# Antibody Fv design against a bacterial DUF4160 domain-containing protein

Target, a bacterial DUF4160 domain-containing protein: MPTVLYISGWRLFFYSNEGSEPIHIHAQKADMECKFWILSEEVDIKEAFSFNLSTSGRKEIRKIIFKNFDLIVDSWNAYFNK

Starting Fv, with heavy (HC) and light (LC) chains each numbered sequentially: VH: EVQLVESGGGLVQPGGSLRLSCAASGFDFSDSRMHWVRQAPGKGLEWVASIRIDVSYTSYADSVKGRFTISADTSKNTAYLQMNSLRAEDTAVYYCARDSLLDDSDGYTYEIIDYWGQGTLVTVSS VL: DIQMTQSPSSLSASVGDRVTITCRASQSIEDFLAWYQQKPGKAPKLLIYSASSLASGVPSRFSGSRSGTDFTLTISSLQPEDFATYYCQQDHRYTTFGQGTKVEIK

Computed backbone of the complex, before any changes:
Amino acid sequence: MPTVLYISGWRLFFYSNEGSEPIHIHAQKADMECKFWILSEEVDIKEAFSFNLSTSGRKEIRKIIFKNFDLIVDSWNAYFNK
Amino acid sequence: EVQLVESGGGLVQPGGSLRLSCAASGFDFSDSRMHWVRQAPGKGLEWVASIRIDVSYTSYADSVKGRFTISADTSKNTAYLQMNSLRAEDTAVYYCARDSLLDDSDGYTYEIIDYWGQGTLVTVSS
Amino acid sequence: DIQMTQSPSSLSASVGDRVTITCRASQSIEDFLAWYQQKPGKAPKLLIYSASSLASGVPSRFSGSRSGTDFTLTISSLQPEDFATYYCQQDHRYTTFGQGTKVEIK
Repeated sequence: MPTVLYISGWRLFFYSNEGSEPIHIHAQKADMECKFWILSEEVDIKEAFSFNLSTSGRKEIRKIIFKNFDLIVDSWNAYFNK
Repeated sequence: EVQLVESGGGLVQPGGSLRLSCAASGFDFSDSRMHWVRQAPGKGLEWVASIRIDVSYTSYADSVKGRFTISADTSKNTAYLQMNSLRAEDTAVYYCARDSLLDDSDGYTYEIIDYWGQGTLVTVSS
Repeated sequence: DIQMTQSPSSLSASVGDRVTITCRASQSIEDFLAWYQQKPGKAPKLLIYSASSLASGVPSRFSGSRSGTDFTLTISSLQPEDFATYYCQQDHRYTTFGQGTKVEIK
């Protein structure tokens, strides 16, 4: 599971077997877990699922994903040779 | 305690090159996101480039892509801006800047440019 | 391409006046907006981040608000040290600054 970024206790990563799915990012902090679809053309994200994700946790991870949007996209493309 | 000191500005001819340095102290340099922001005389602020040092990830404004390169040397706690193929419109004060991790009013962590150097002047003129 | 339209480009005001400066984003940037103050010959100073959060050491007469893609910096009672140029900055995608608002003494 390649890690893209650690910040503020969040780990952002990919599963290596999900390269055929649309571009997305997994994130976890403590018992919170989530997945967001990356809408590259819109510069936007859509929550795919979450587990134990608090309202404050959701706001925080969304800010982290947007602030690091291009890093996430470039890391996905590099890892999956796209 | 946080200090950012730019150097390397000066007079250069169009088509020339110049390397700016930003010596950093008072924080964990290798765990930082650093920026160059410029300001032409009498004009507003323009973001130029950024680097997230721990993962060596760089980004550039369209106006400088292919001509400028941001880099960092963690052994010297120094960020650099290599400027090539300089044009008159690159004339500006160049600021080095650093993100802080701040909690917003709801308690959520937010990355934002907070610390700035005092700038170094680059003049591109015949 | 997120464009920030800052207005006015300049204003004249007296000490004690309420001053309002606006920035409009060309698309949604959520609350990813900051305000900076810059005095002549000095580097910018962070005032407001995340649309409405006051940076450390910034006086409470400064406040920020958001209505959709419209963002407002308000100085409730202008002080002599507040005569400066103010910039908004979005950081939703890359970084874009507004063109600036110069606040001058009347």

All structures and binding effects below were computed rather than measured.

## 1. HC Y57D and LC R93E

HC Y57, in CDR-H2, lay against target D70, L71 and D74, hydrogen-bonding to D74 and the D70 backbone. LC R93, in CDR-L3, touched target V43 and formed a salt bridge with D70. Predicted affinity declined sharply from the parent sequence, and no reliable pose emerged. Placing carboxylates beside an acidic patch probably caused repulsion, although neither mutation was isolated.

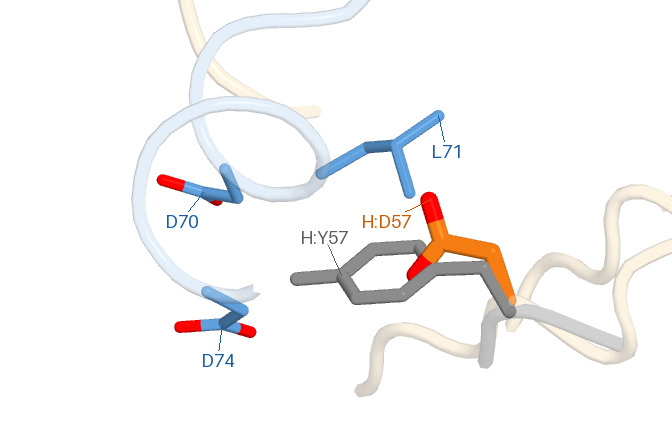
HC Y57D overlaid on the parent pose near target D70, L71 and D74, with the old side chain gray, the new one orange and target residues blue. Only one of the repeated predictions is pictured each time, with dashes for its possible hydrogen bonds; the description keeps to bonds found in a majority of the models.

## 2. HC Y108D

HC Y108, in CDR-H3, rested on target S56, K59 and E60. The mutant was predicted to bind about as well as the parent sequence and was not kept. The aspartate hydrogen-bonded to S56 and still reached K59 and E60, suggesting that this polar site did not need a ring.

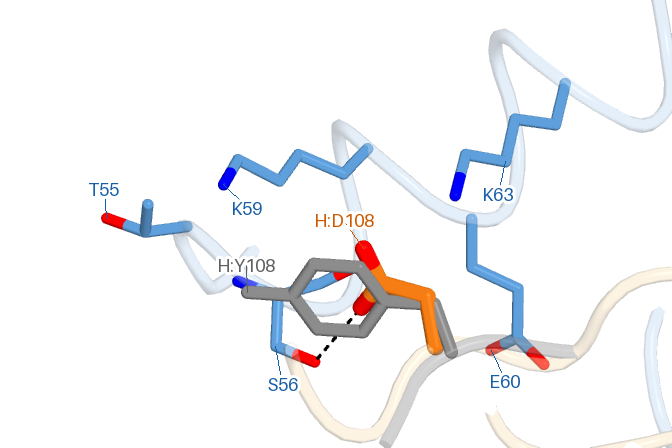
HC Y108D beside target S56, K59 and E60.

## 3. HC E111L and LC R93K

HC E111, in CDR-H3, contacted target I7 and K67, with a backbone hydrogen bond to K67, while LC R93 paired with target D70. The prediction was much weaker binding, and the complex could not be placed with confidence. Removing an acid near K67 or shortening the reach toward D70 could have been responsible.

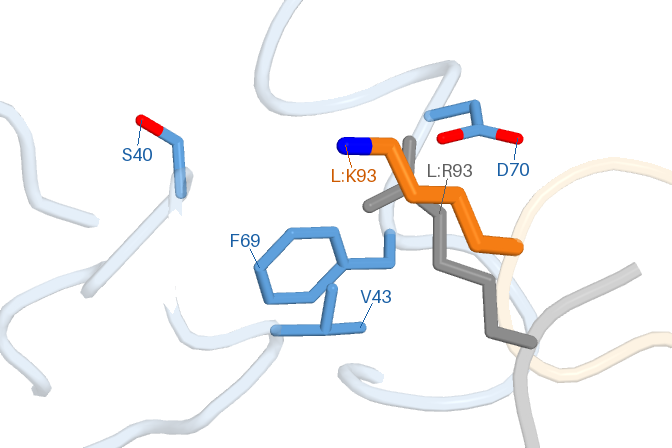
LC R93K near target V43, F69 and D70.

## 4. HC Y57L

This mutation alone replaced the tyrosine lying across target D70, L71 and D74. Its modelled effect was a large loss of binding, with no dependable pose. Leucine is hydrophobic but has neither ring nor hydroxyl, so the site probably needed tyrosine's combination of broad packing and hydrogen bonding.

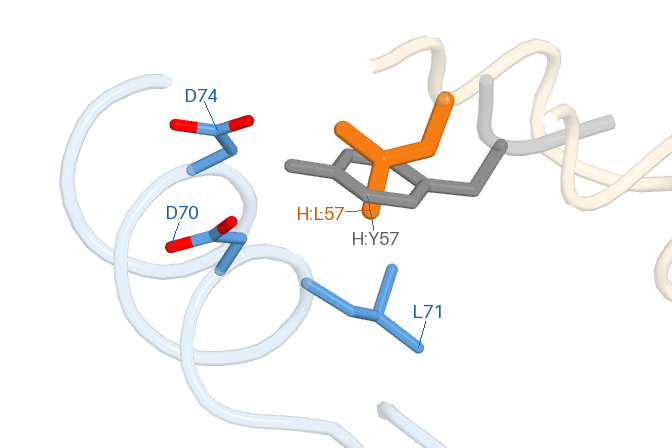
HC Y57L beside target D70, L71 and D74.

## 5. HC R52G and HC Y108N

HC R52, in CDR-H2, touched target L5 and hydrogen-bonded to N68; HC Y108 covered target S56, K59 and E60. Predicted affinity improved, and this mutant became the parent sequence.

The glycine made no lasting contact, but HC R33 took over the bond to target N68. HC N108 hydrogen-bonded to target S56. LC D91 gained a salt bridge to target K63, while HC D104 and HC D106 lost theirs to K63 and K59. Removing a bulky cation may have let the loops settle better, but neither mutation could be credited alone.

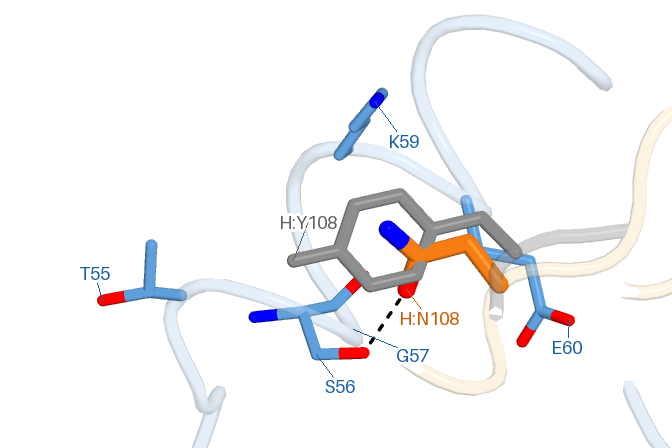
HC Y108N near target S56, K59 and E60.

## 6. HC V55S and LC Y94N

HC V55, in CDR-H2, leaned on target L71, and LC Y94, in CDR-L3, touched and hydrogen-bonded to target D70. The mutant was expected to bind less well than the parent sequence. The serine lost touch with the target and the asparagine only grazed D70. Either loss could have mattered; serine in particular is a poor partner for a leucine side chain.

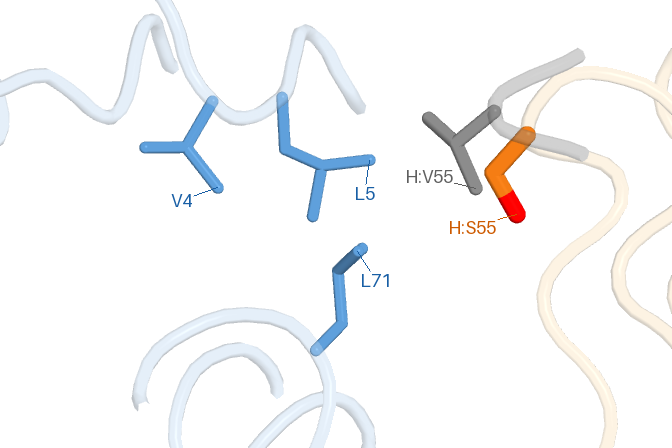
HC V55S near target V4, L5 and L71.

## 7. HC R33S

HC R33, in CDR-H1, lay against target K67 despite their shared charge and hydrogen-bonded to N68. The prediction was a steep drop in binding. Serine made no persistent contact, and HC T109 lost a hydrogen bond to target E60. Arginine's reach apparently outweighed the cost of its charge.

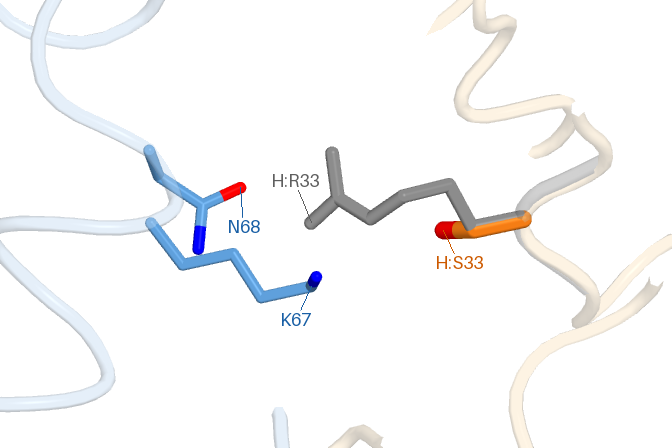
HC R33S beside target K67 and N68.

## 8. LC R93Y and LC Y94T

In the current parent sequence, LC R93 touched only target V43, while LC Y94 still bonded to target D70. The modelled effect was stronger binding, and both mutations were carried forward.

LC Y93 spread across target V43, F69 and D70 and hydrogen-bonded to D70, whereas the threonine made no stable contact. Shifting the tyrosine by one position plausibly preserved the polar bond while covering more hydrophobic surface, though the mutations were not separated.

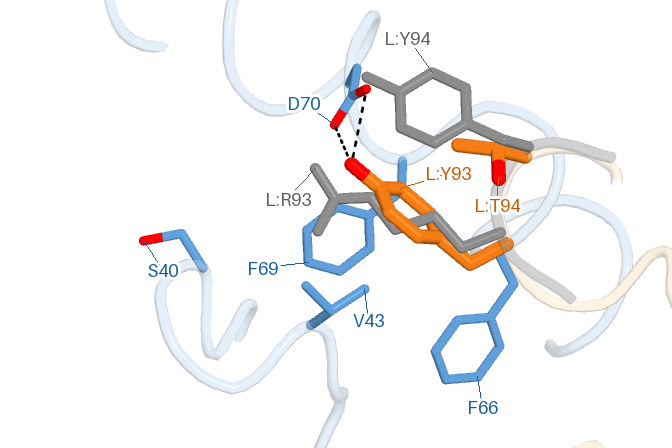
LC R93Y and LC Y94T near target V43, F66, F69 and D70.

## 9. LC T94R

LC T94 had no sustained contact with the target. With arginine there, predicted affinity improved, and the mutant became the parent sequence. The new side chain only brushed target D70, so direct contacts did not explain the gain. Longer-range attraction to the acidic patch was one possibility.

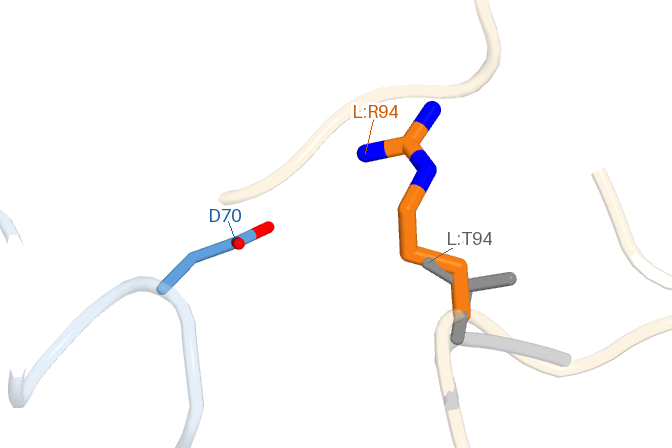
LC T94R near target D70.

## 10. LC E30Q

LC E30, in CDR-L1, formed a salt bridge with target R62. The mutant was predicted to bind about equally well and was not adopted. Glutamine made only glancing contact with R62, while LC F32 picked up target K59. The salt bridge apparently contributed little or was compensated.

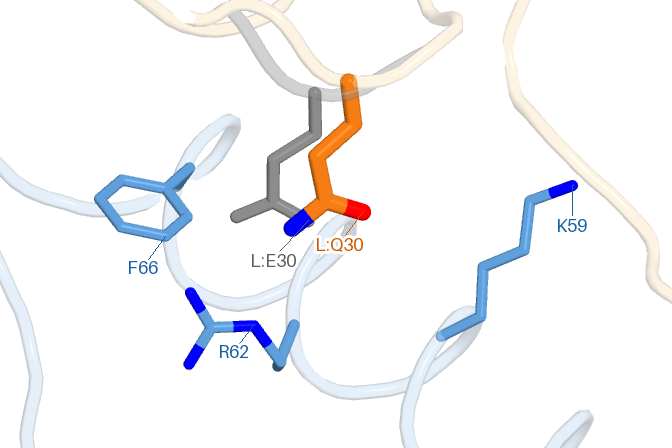
LC E30Q near target K59, R62 and F66.

## 11. LC F32L

LC F32, in CDR-L1, rested against target K63. The prediction was reduced binding relative to the parent sequence. Leucine still touched K63 and new polar contacts appeared nearby, but HC V55 came away from target L71. An aromatic face may have suited the lysine better, or helped hold the overall binding angle.

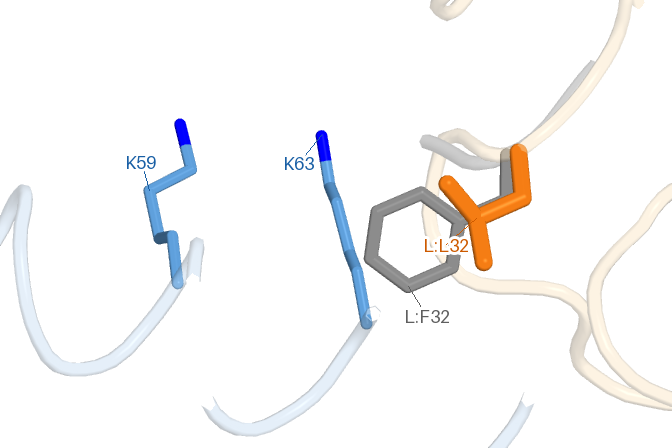
LC F32L beside target K59 and K63.

## 12. LC Y93W and LC R94K

LC Y93 covered target V43, F69 and D70 and hydrogen-bonded to D70, which LC R94 skimmed. The modelled effect was a large reduction in binding. Tryptophan and lysine reproduced those same contacts, leaving the decline unexplained. Conserving aromaticity and charge was not enough here.

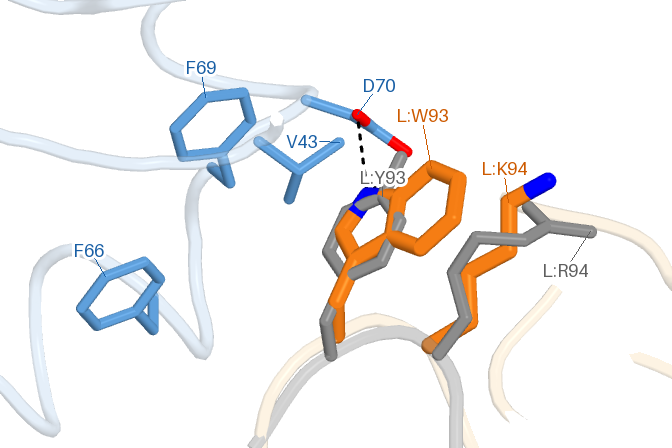
LC Y93W and LC R94K near target V43, F66, F69 and D70.

## 13. HC L101I

HC L101, in CDR-H3, sat against I7 on a target strand. Predicted affinity was essentially unchanged, and the parent sequence stayed. Isoleucine kept the I7 contact, while other CDR-H3 residues gained polar bonds to target S8, S56 and K59. Either branched hydrophobic side chain seemed adequate.

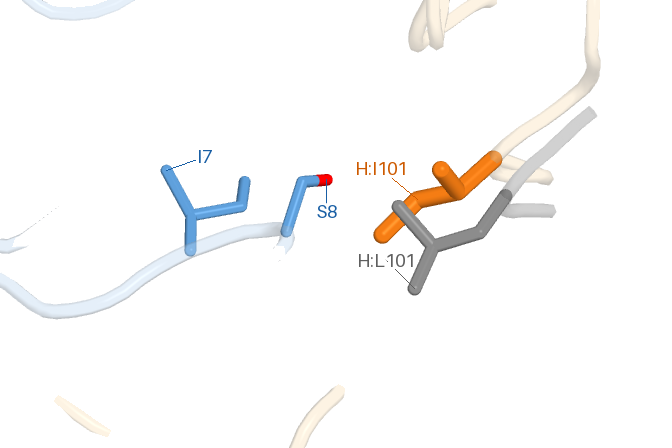
HC L101I beside target I7 and S8.

## 14. HC D104N

HC D104, in CDR-H3, was by now only just in reach of target K59. The mutant was expected to bind much like the parent sequence and was not retained. Asparagine made no regular contact, HC D106 paired with K59, and HC L101 slipped off target I7. The charge at HC 104 appeared dispensable.

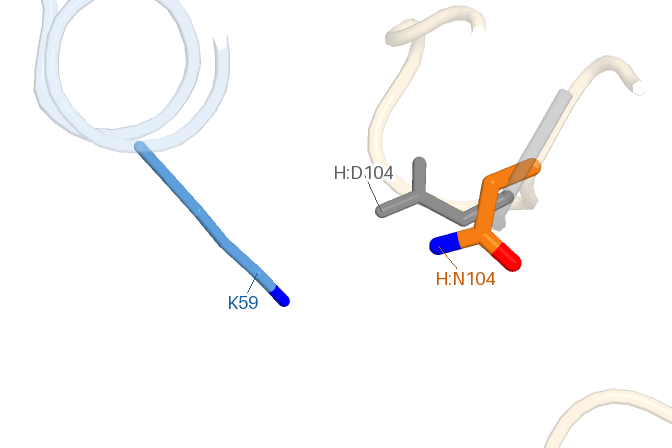
HC D104N near target K59.

## 15. HC Y110R

HC Y110, in CDR-H3, lay against target E60 and K63. The prediction was far weaker binding. Arginine kept only the K63 contact, bringing positive charges together, and LC D31 lost its salt bridge to target K59. Repulsion and loss of the ring probably outweighed the salt bridges that HC D104 and HC D106 regained.

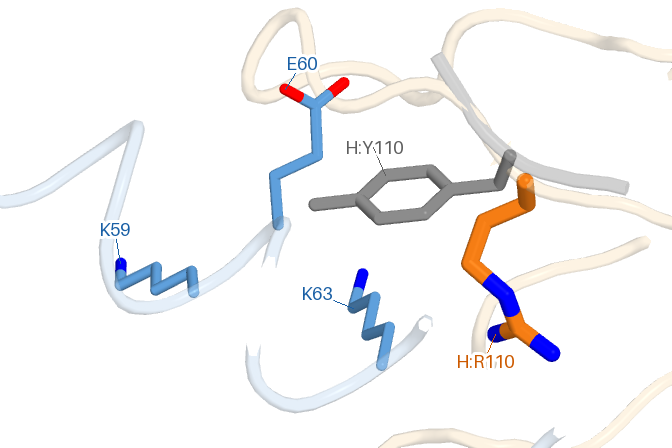
HC Y110R beside target K59, E60 and K63.

## 16. HC T109L and LC F32R

HC T109, in CDR-H3, hydrogen-bonded through its backbone to target E60, and LC F32 touched target K63. Modelled binding fell heavily, and no trustworthy pose was obtained. Arginine may have been repelled by K63, or the larger leucine may have crowded the loop.

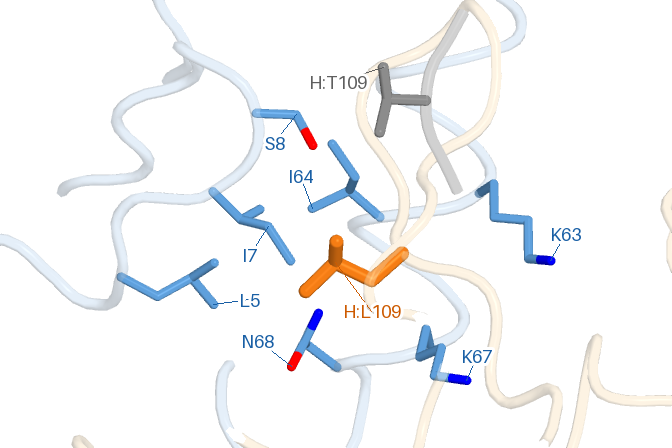
HC T109L overlaid on the parent pose near target I7, S8, K63 and K67.

## 17. HC R33D and HC N108E

HC R33 touched target K67 and bonded to N68; HC N108 touched target S56 and E60 and bonded to the S56 backbone. Predicted affinity declined from the parent sequence.

The aspartate formed a salt bridge with K67 but, like the earlier serine, missed N68. The glutamate sat against S56 and E60 without the backbone bond, and the HC V55 contact with target L71 disappeared. The new charge pair apparently could not offset these losses, whichever mutation caused them.

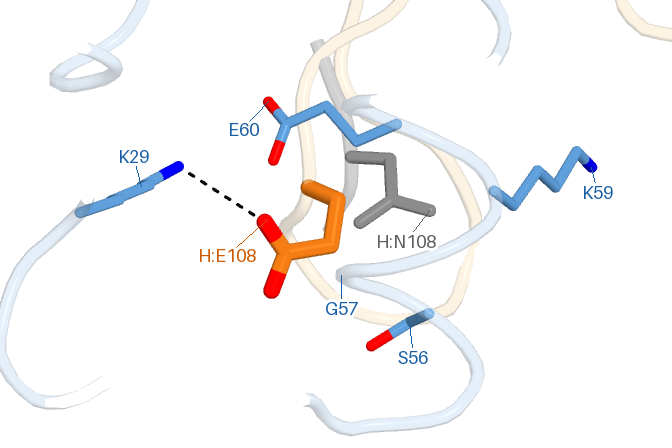
HC N108E near target S56, K59 and E60.

## What the predictions favored

The best design was mutant 9, carrying HC R52G, HC Y108N, LC R93Y and LC Y94R. It had a confidently modelled interface and was predicted to bind far better than the starting Fv.

Final sequence: VH: EVQLVESGGGLVQPGGSLRLSCAASGFDFSDSRMHWVRQAPGKGLEWVASIGIDVSYTSYADSVKGRFTISADTSKNTAYLQMNSLRAEDTAVYYCARDSLLDDSDGNTYEIIDYWGQGTLVTVSS VL: DIQMTQSPSSLSASVGDRVTITCRASQSIEDFLAWYQQKPGKAPKLLIYSASSLASGVPSRFSGSRSGTDFTLTISSLQPEDFATYYCQQDHYRTTFGQGTKVEIK

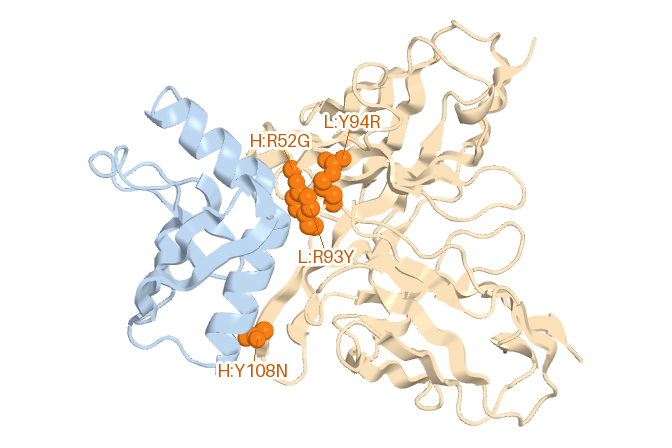
The final complex, with the target pale blue, the Fv pale orange and side chains that differ from the start as orange spheres.

The interface centered on the target's helical surface from S56 to D74, together with strand residues I7 and V43. At the acidic end, the predictions favored tyrosines that both packed and hydrogen-bonded: HC Y57 over target D70, L71 and D74, and LC Y93 over target V43, F69 and D70. Arginine at LC 94 outperformed threonine.

Around target K63, they favored aromatic rings at HC 110 and LC 32. Target K67 lay among HC D99, HC E111 and LC D91, while the long HC R33 reached N68 in designs with glycine at HC 52. Branched hydrophobic residues covered target I7 from HC 101 and L71 from HC 55. A small polar residue sufficed at HC 108, and the charges at LC 30 and HC 104 were individually expendable.

The predictions argued against shortening HC R33, replacing the interface aromatics, and placing cations beside target K63. Acids facing target D70 and D74 also looked unfavorable, though they were only tried together. An added salt bridge was not by itself a sign of better predicted binding.